Designing a small helical binder for a putative Helicobacter lipoprotein

A histidine sits on a strand of this putative Helicobacter lipoprotein, just ahead of a greasy loop of glycine, alanine and two valines. The starting design, a 94-residue minibinder, lays its helices against that stretch. Nothing here was measured, and every structure and effect on binding comes from a predictive model.

The target, possibly one domain of the protein: MALKYALILLLLSLSACSDQHKKKESPPQEVAPKTKEVPTTWEFVDQKGQASVLKHTPKGLELQGVSNQPIFILFLSLEPKFVPYSALLKHLQSNFKGVSFVAVLDKPYKQEAIDAYLKAHTPKFTLLNPKDNLDSLRVSLGCAQWKLPYFFLYKSDGTLYQSYHGAVVEEMLAKDIQDLLSTNTTKKE

The starting binder: MSREEIKKAVKELRKILKRIKKFLIEEAKEFVEDVIDAIIEYIKKKGEATEEVIEEAIEQVGKDTKGQFENLMRQVKFYFRLIALLIRLEKELQ

Folding the sequences together gives this model.
């Protein structure tokens, strides 16, 4: 498990003579359109019943209560086909302590469905149930026509590092997260 | 690394590569099925299957699924980076 990640990441680091991983994407920036009344905040309730807010800033995205660390966001539904992503997120979280792992539900769910999911999967990561539909959030993120699952990885300053439209092998996610964390550490020199 | 550590790494990397390849083949199949189904749905909504409608459907679905295709190709690139690593490690055992 952890050995699998560590081995791959270590070997890629040792043999990185070509330095291909470092050329990283400037993600397509969501446009700040001339539209009036475009929402910049979206409200959720976490699995503990506490309010949480996502905010769209000029730099990217902020999650209430999270500062100075990267955020990994998975969008999913409670349908059975997305059950494996609970395990994926728990596994990534156990290997990367300096990252906030958040699952965002694709629409408002009744508490009974949330409770059943919590009982079945016991997530250690934050699960956000939106208070309202997320159409405006999806437009803001540029994923309005995307099919679940999809993921976003934000830097500690709130800027987008990478987005993923569709299923992704865990090892590639782990590599991207590790690269992001390593970039933050090297700036201290 | 010692020779024994390299042998162990090669063995584990081969296992990981098999799993990733299987995963990517399954995702590629699903993607193709989704593209074909989307084109069929577009044509059904238009009510006709002229060459113009088919070309229009392919163009529109191509735009709608571009992100999924790019996501798949990024993973294929990652897979071959691991293949390149495997080849390098196997040369060191020779």
């Amino acid at each position: 498990m952890a050995l699998k990640y560590a081995l791959i990441l270590l070997l890629l680091s040792l043999s990185a003579c070509s330095d291909q991983h470092k050329k990283k994407e400037s993600p397509p920036q969501e446009v700040a359109p001339k539209t009036k009344e475009v929402p910049t905040t979206w409200e959720f309730v976490d699995q503990k019943g506490q309010a949480s807010v996502l905010k769209h800033t000029p730099k990217g995205l902020e999650l209430q209560g999270v500062s100075n660390q990267p955020i990994f966001i998975l969008f999913l539904s409670l349908e059975p086909k997305f059950v494996p992503y609970s395990a994926l997120l728990k596994h990534l979280q156990s290997n990367f302590k300096g990252v906030s792992f958040v699952a965002v539900l694709d629409k408002p769910y009744k508490q009974e469905a949330i409770d059943a999911y919590l009982k079945a999967h016991t997530p250690k990561f934050t699960l956000l149930n939106p208070k309202d539909n997320l159409d405006s959030l999806r437009v803001s993120l540029g994923c309005a026509q995307w099919k679940l699952p999809y993921f976003f990885l934000y830097k500690s300053d709130g800027t987008l590092y990478q987005s993923y439209h569709g299923a992704v092998v865990e090892e590639m996610l782990a590599k991207d997260i590790q690269d992001l964390l390593s970039t933050n550490t090297t700036k201290k020199e | 690394m010692s020779r024994e550590e390299i042998k162990k790494a090669v063995k584990e990397l081969r296992k990981i590569l098999k799993r990733i390849k299987k995963f990517l083949i399954e995702e590629a199949k699903e993607f193709v099925e989704d593209v074909i189904d989307a084109i069929i749905e577009y044509i059904k909504k238009k009510g006709e299957a002229t060459e113009e409608v088919i070309e229009e459907a392919i163009e529109q679905v191509g735009k709608d699924t571009k992100g999924q295709f790019e996501n798949l190709m990024r993973q294929v690139k990652f897979y071959f980076r691991l293949i390149a690593l495997l080849i390098r490690l196997e040369k060191e055992l020779q």

Edits are always to the binder, and each design builds on the best design so far and is compared with it.

Q: What does N71L/Q75N do? In helix 2, N71 hydrogen bonds to the backbone of target H165 and A167, and Q75 to that of A167 and V169.

A: The pair is predicted to be neutral and is not kept. L71 trades hydrogen bonds for packing on target Y164, H165 and G166, while N75 retains the backbone bonds. Nonpolar contact may make up for the lost polar ones.

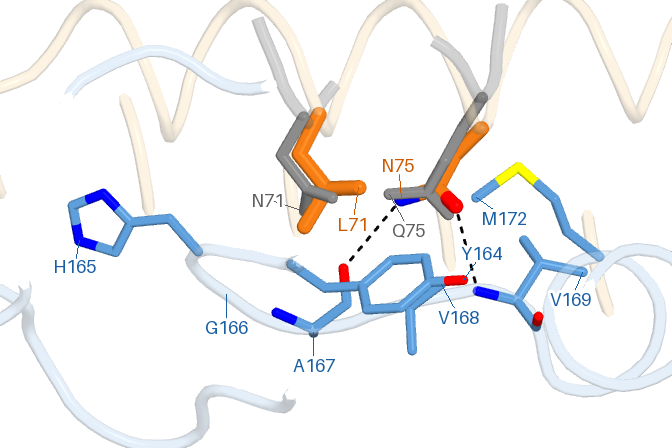
N71L/Q75N near target H165, A167 and V169, with old side chains gray, new ones orange and target residues blue. Here and below, any dashes link polar atoms that lie close in one sampled model; the text follows the consensus of the predictions, so the two can differ.

Q: What about Q75M/F78V? Besides bonding to the loop, Q75 touches target V168 and M172, and F78 lies against target L12, V169, E171, M172 and K175.

A: This design is expected to reduce affinity. M75 packs along the loop without hydrogen bonding, and V78 reaches only target M172. Either loss could be responsible.

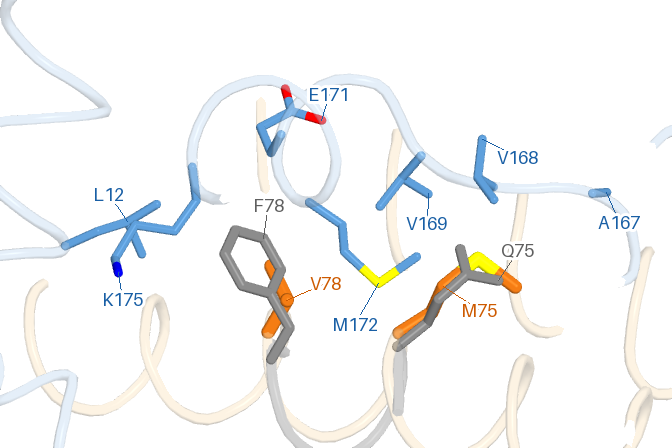
Q75M/F78V with target V169, E171, M172 and K175.

Q: How does I20V/F23V fare? In helix 1, I20 rests on target V169, and F23 covers target A167, V168 and V169.

A: The edits are predicted to diminish binding. The binder shifts, V20 only grazes the target, and V23 holds just V169. Shrinking both side chains probably leaves the greasy loop poorly covered.

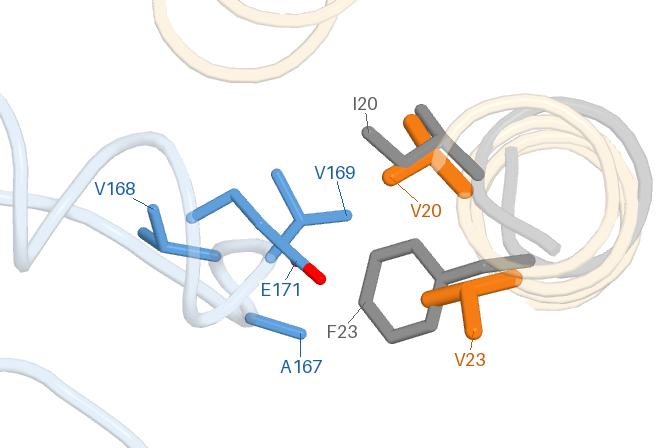
I20V/F23V beside target A167, V168, V169 and E171.

Q: And R19G/F23I? R19 forms a salt bridge with target E171 but lies near the like charge of target K4, while F23 spans the loop.

A: Affinity is expected to stay about the same. G19 loses contact and I23 touches only target V169, but binder L24 and E27 now meet the loop. These neighbors may compensate, and losing a repulsion could offset losing the salt bridge.

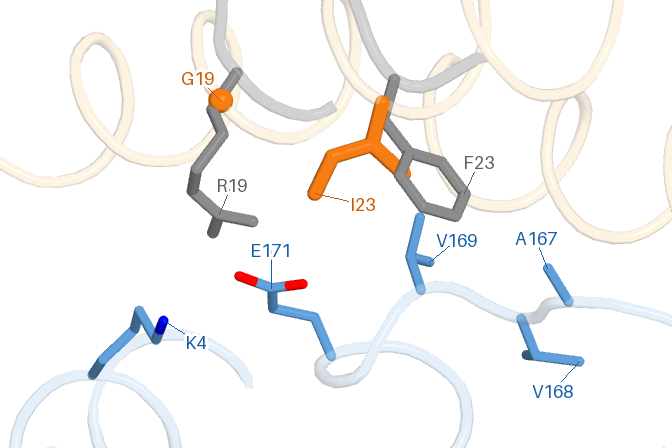
R19G/F23I with target K4, V169 and E171.

Q: What follows from N71S/R88Q? N71 bonds to the backbone of target H165 and A167, and R88, late in helix 2, hydrogen bonds to target S15.

A: Together they are predicted to destabilize the complex. S71 keeps the bond to target H165 but not A167, and Q88 has no lasting partner. The shorter side chains seem to give up polar contacts without adding packing.

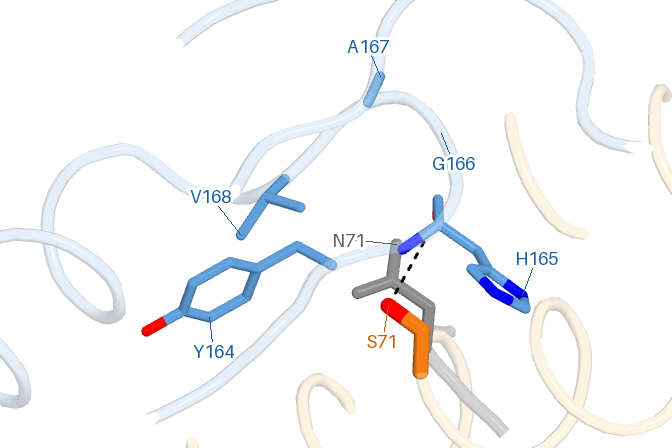
N71S next to target H165, G166 and A167.

Q: What happens with F23I/L85W? F23 sits on the loop, and L85 in helix 2 leans on target L11 and L12.

A: No real change in binding is predicted. I23 again touches only target V169, and W85 finds no stable contact. With F23I now in two neutral designs, the aromatic ring at 23 looks dispensable.

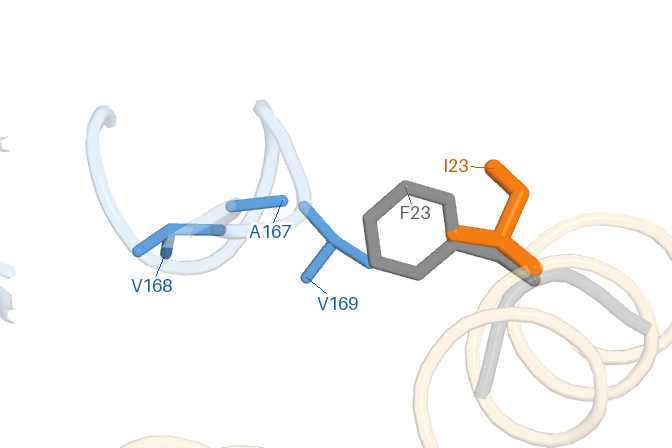
F23I against target A167, V168 and V169.

Q: How about A9E/L85Q? A9 in helix 1 touches target L7, and L85 touches target L11 and L12, all near the target's N-terminus.

A: This pair is predicted to be neutral. Neither polar replacement holds a contact, and the binder moves so that its F69 meets target L11 and L14. That leucine-rich segment appears to accept different partners.

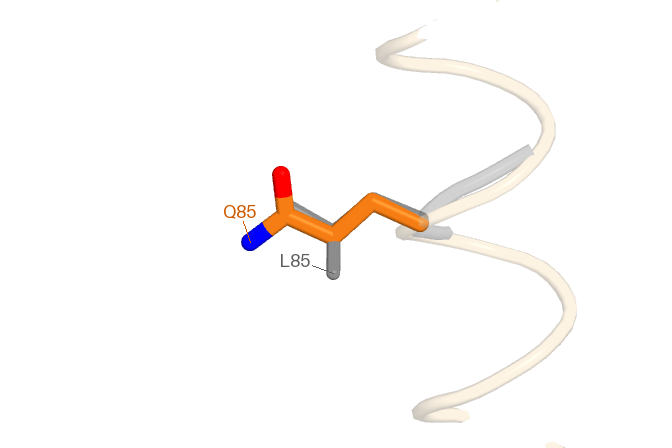
L85Q, with no target residue close enough to draw.

Q: What does R74K/L85A bring? R74 in helix 2 lies against target Q162 and M172, and L85 against target L11 and L12.

A: The complex is predicted to be about as stable as before. K74 just brushes arginine's partners, and A85 keeps target L11. Lysine preserves the charge and much of the length, which may suffice.

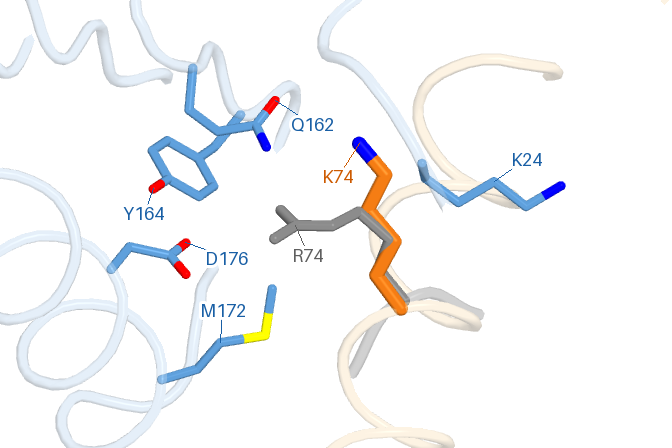
R74K among target Q162, Y164, M172 and D176.

Q: What comes of K29G/N71L? K29 in helix 1 has no persistent target contact, and N71 bonds to the backbone of target H165 and A167.

A: This design is expected to enhance affinity and becomes the best design so far, so both edits carry forward. L71 nestles against target Y164, H165, G166 and V168, while G29 stays out of contact. Leucine plausibly suits this partly nonpolar patch, but N71L was neutral alongside Q75N, so it cannot take sole credit.

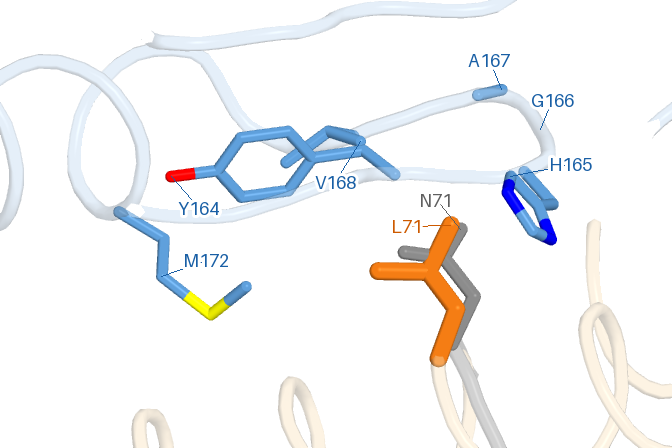
N71L with target Y164, H165, G166 and V168.

Q: What is the effect of Q75S/L85Y? Q75 bonds to the backbone of target A167 and V169, and L85 contacts target L11 and L12.

A: Binding is predicted to be essentially unchanged. The binder shifts, S75 skims target V168 and M172, and Y85 makes no regular contact. The contacts do not explain why losing the backbone bonds costs so little.

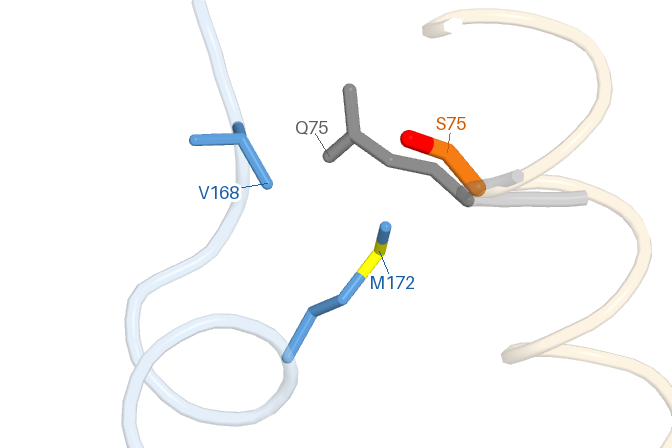
Q75S near target V168 and M172.

Q: How does L71F/F78I turn out? L71 fits against target Y164 to G166 and V168, and F78 covers a patch around target M172.

A: It is predicted to be strongly deleterious. The model cannot place the binder reliably, so new contacts are unknown. A ring at 71 might crowd the strand, or isoleucine at 78 might cover too little, as valine may have earlier.

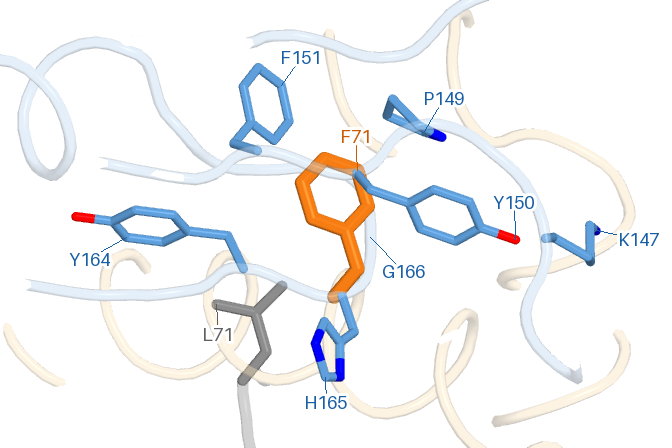
L71F with target Y150, Y164, H165 and G166.

Q: What about Q68M/R74Q? Q68 in helix 2 touches target H165. R74 now packs against target Q162, Y164 and M172 and bonds to the backbone of target S163.

A: A large drop in affinity is expected, and no dependable binding arrangement emerges. Glutamine lacks the reach and charge that lysine retained at 74, though removing the polar amide at 68 could matter as much.

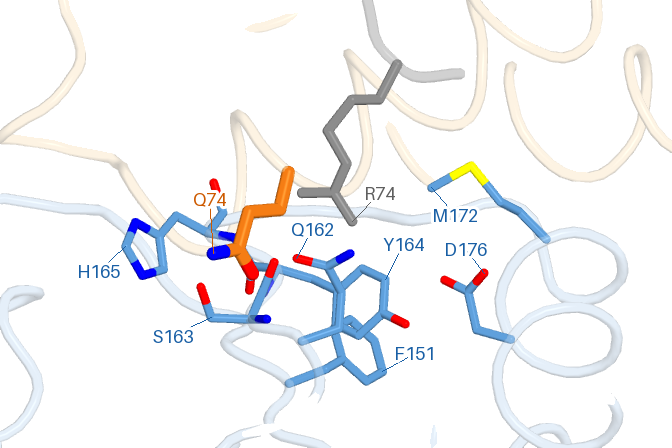
R74Q with target Q162, S163, Y164 and M172.

Q: What does Q68N/L71N do? Both Q68 and L71 touch target H165, and L71 also lies against target Y164, G166 and V168.

A: The edits are predicted to diminish binding sharply, leaving the binder's position uncertain. The starting design had a defined interface with asparagine at 71, so suspicion falls partly on the shorter side chain at 68, though neither edit is isolated.

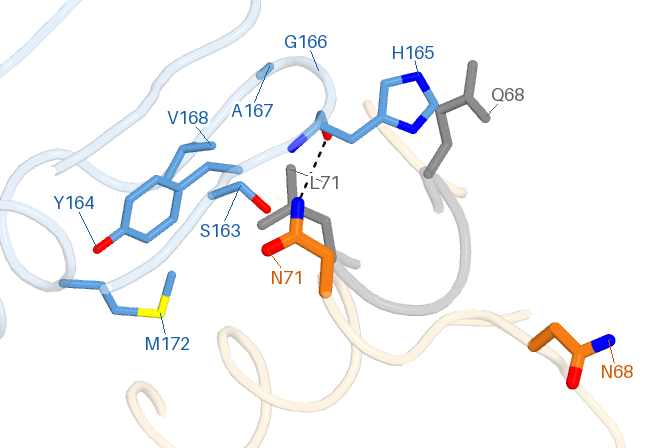
Q68N/L71N around target Y164, H165 and G166.

Q: And G67L/Q75F? G67 in helix 2 is at the edge of contact with target H165, and Q75 bonds to the loop backbone.

A: The complex is predicted to be severely destabilized, with no trustworthy structure to inspect. Both edits add bulk where the helix approaches the target, so crowding is a plausible cause.

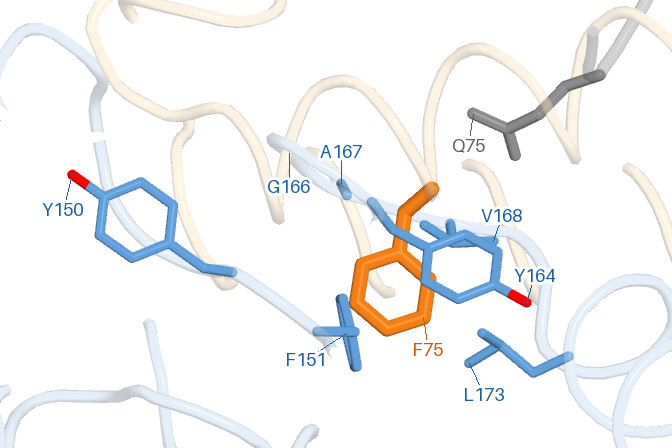
Q75F with target Y164, G166, A167 and V168.

Q: What results from A9P/Q75E? A9 touches target L7, and Q75 bonds to the backbone of target A167 and V169.

A: This design is expected to reduce affinity greatly, and its placement is unresolved. Proline could disrupt helix 1, while glutamate would put a charge against a greasy loop and cannot donate a hydrogen bond.

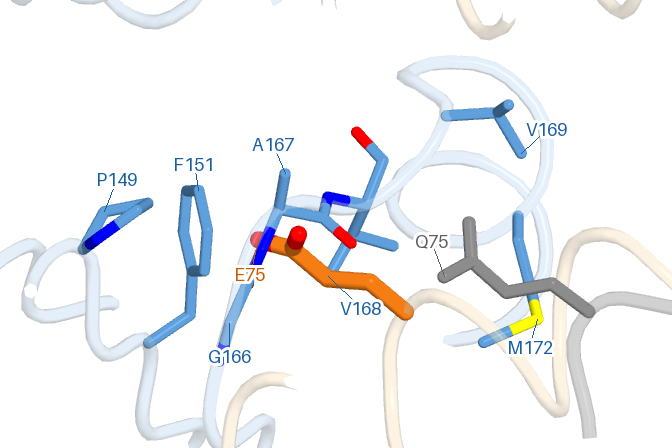
Q75E beside target A167, V168, V169 and M172.

Q: How does A28Y/I39V fare? A28 and I39 are both in helix 1, and neither is in regular contact with the target.

A: The pair is predicted to boost binding and carries forward as the best design so far. Y28 hydrogen bonds to the backbone of target A167, while V39 stays out of contact. The binder shifts, bringing its F31 and A38 onto target W146 and its D64 onto target Q145, and giving up contacts with target L7, I8 and L11. The wider grip probably helps, although either edit could drive the move.

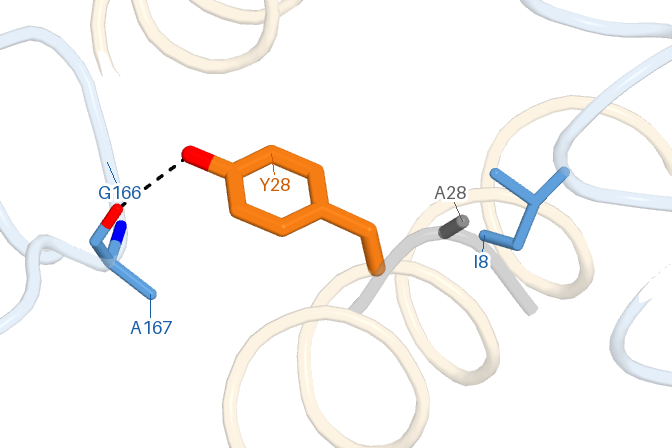
A28Y with target I8, G166 and A167.

Q: What happens with E51P/R81K? In helix 2, E51 has no settled target partner, and R81 sits near the like charge of target K175.

A: The predicted effect is neutral, and the edits are not kept. P51 makes no contact, and K81 forms a salt bridge with target D19. That bridge may be worth little, or the proline may offset it.

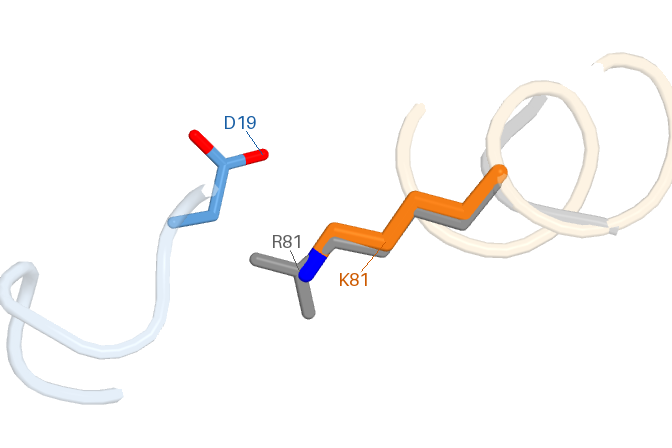
R81K beside target D19.

Q: What about I40A/R81K? I40 in helix 1 is not in sustained contact with the target, and R81 is close to target K175.

A: Affinity is expected to hold level. Neither A40 nor K81 keeps a target contact. The bridge to target D19 does not recur, suggesting it is incidental.

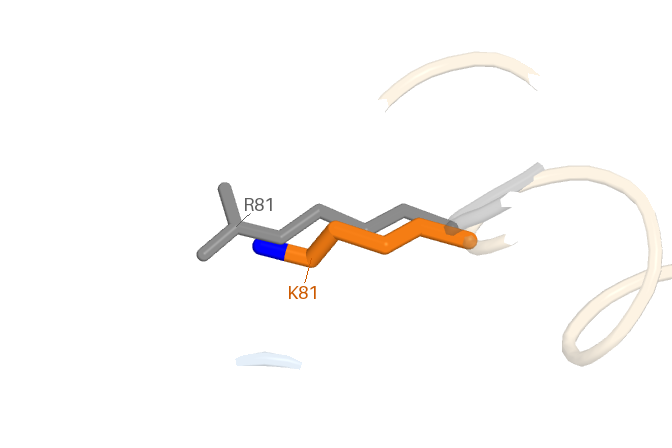
R81K, with no target residue within drawing range.

The best design overall carries A28Y/K29G/I39V/N71L. It is predicted to bind far better than the starting design, with a confidently modelled interface.

Its sequence: MSREEIKKAVKELRKILKRIKKFLIEEYGEFVEDVIDAVIEYIKKKGEATEEVIEEAIEQVGKDTKGQFELLMRQVKFYFRLIALLIRLEKELQ

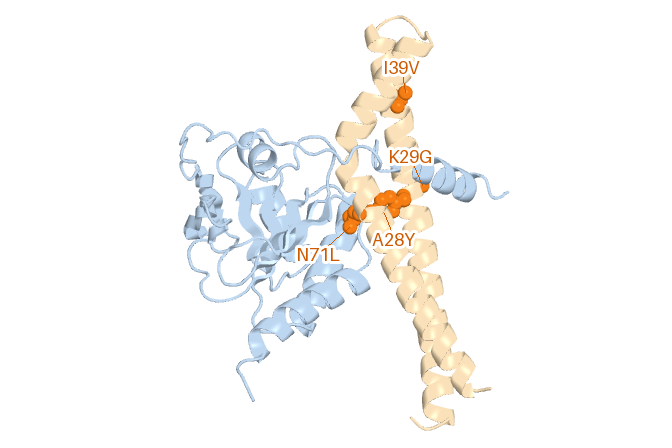
The final complex, with the target pale blue, the binder pale orange and side chains that differ from the start as orange spheres.

What does this target want? The predictions favor a binder whose helix 2 follows target Q162 to M172. They favor glutamine at binder position 68, against target W146, Y150 and H165, then leucine at 71 and a long positive side chain at 74. Position 75 suits a neutral polar residue, such as a glutamine bonding to the loop backbone, and 78 suits a broad phenylalanine over target M172.

From helix 1, they favor sizeable nonpolar side chains at 20 and 23 over the valine loop, tyrosine at 28 reaching target A167, and F31 and A38 against target W146. Binder positions 81 and 85 appear permissive, and contacts with the target's N-terminal leucines look expendable.

The predictions argue against added bulk at 67, 71 and 75, a negative charge at 75, proline at 9, replacing Q68, removing the charge at 74, and shrinking 78 or both 20 and 23. Since edits came in pairs, each preference remains an inference.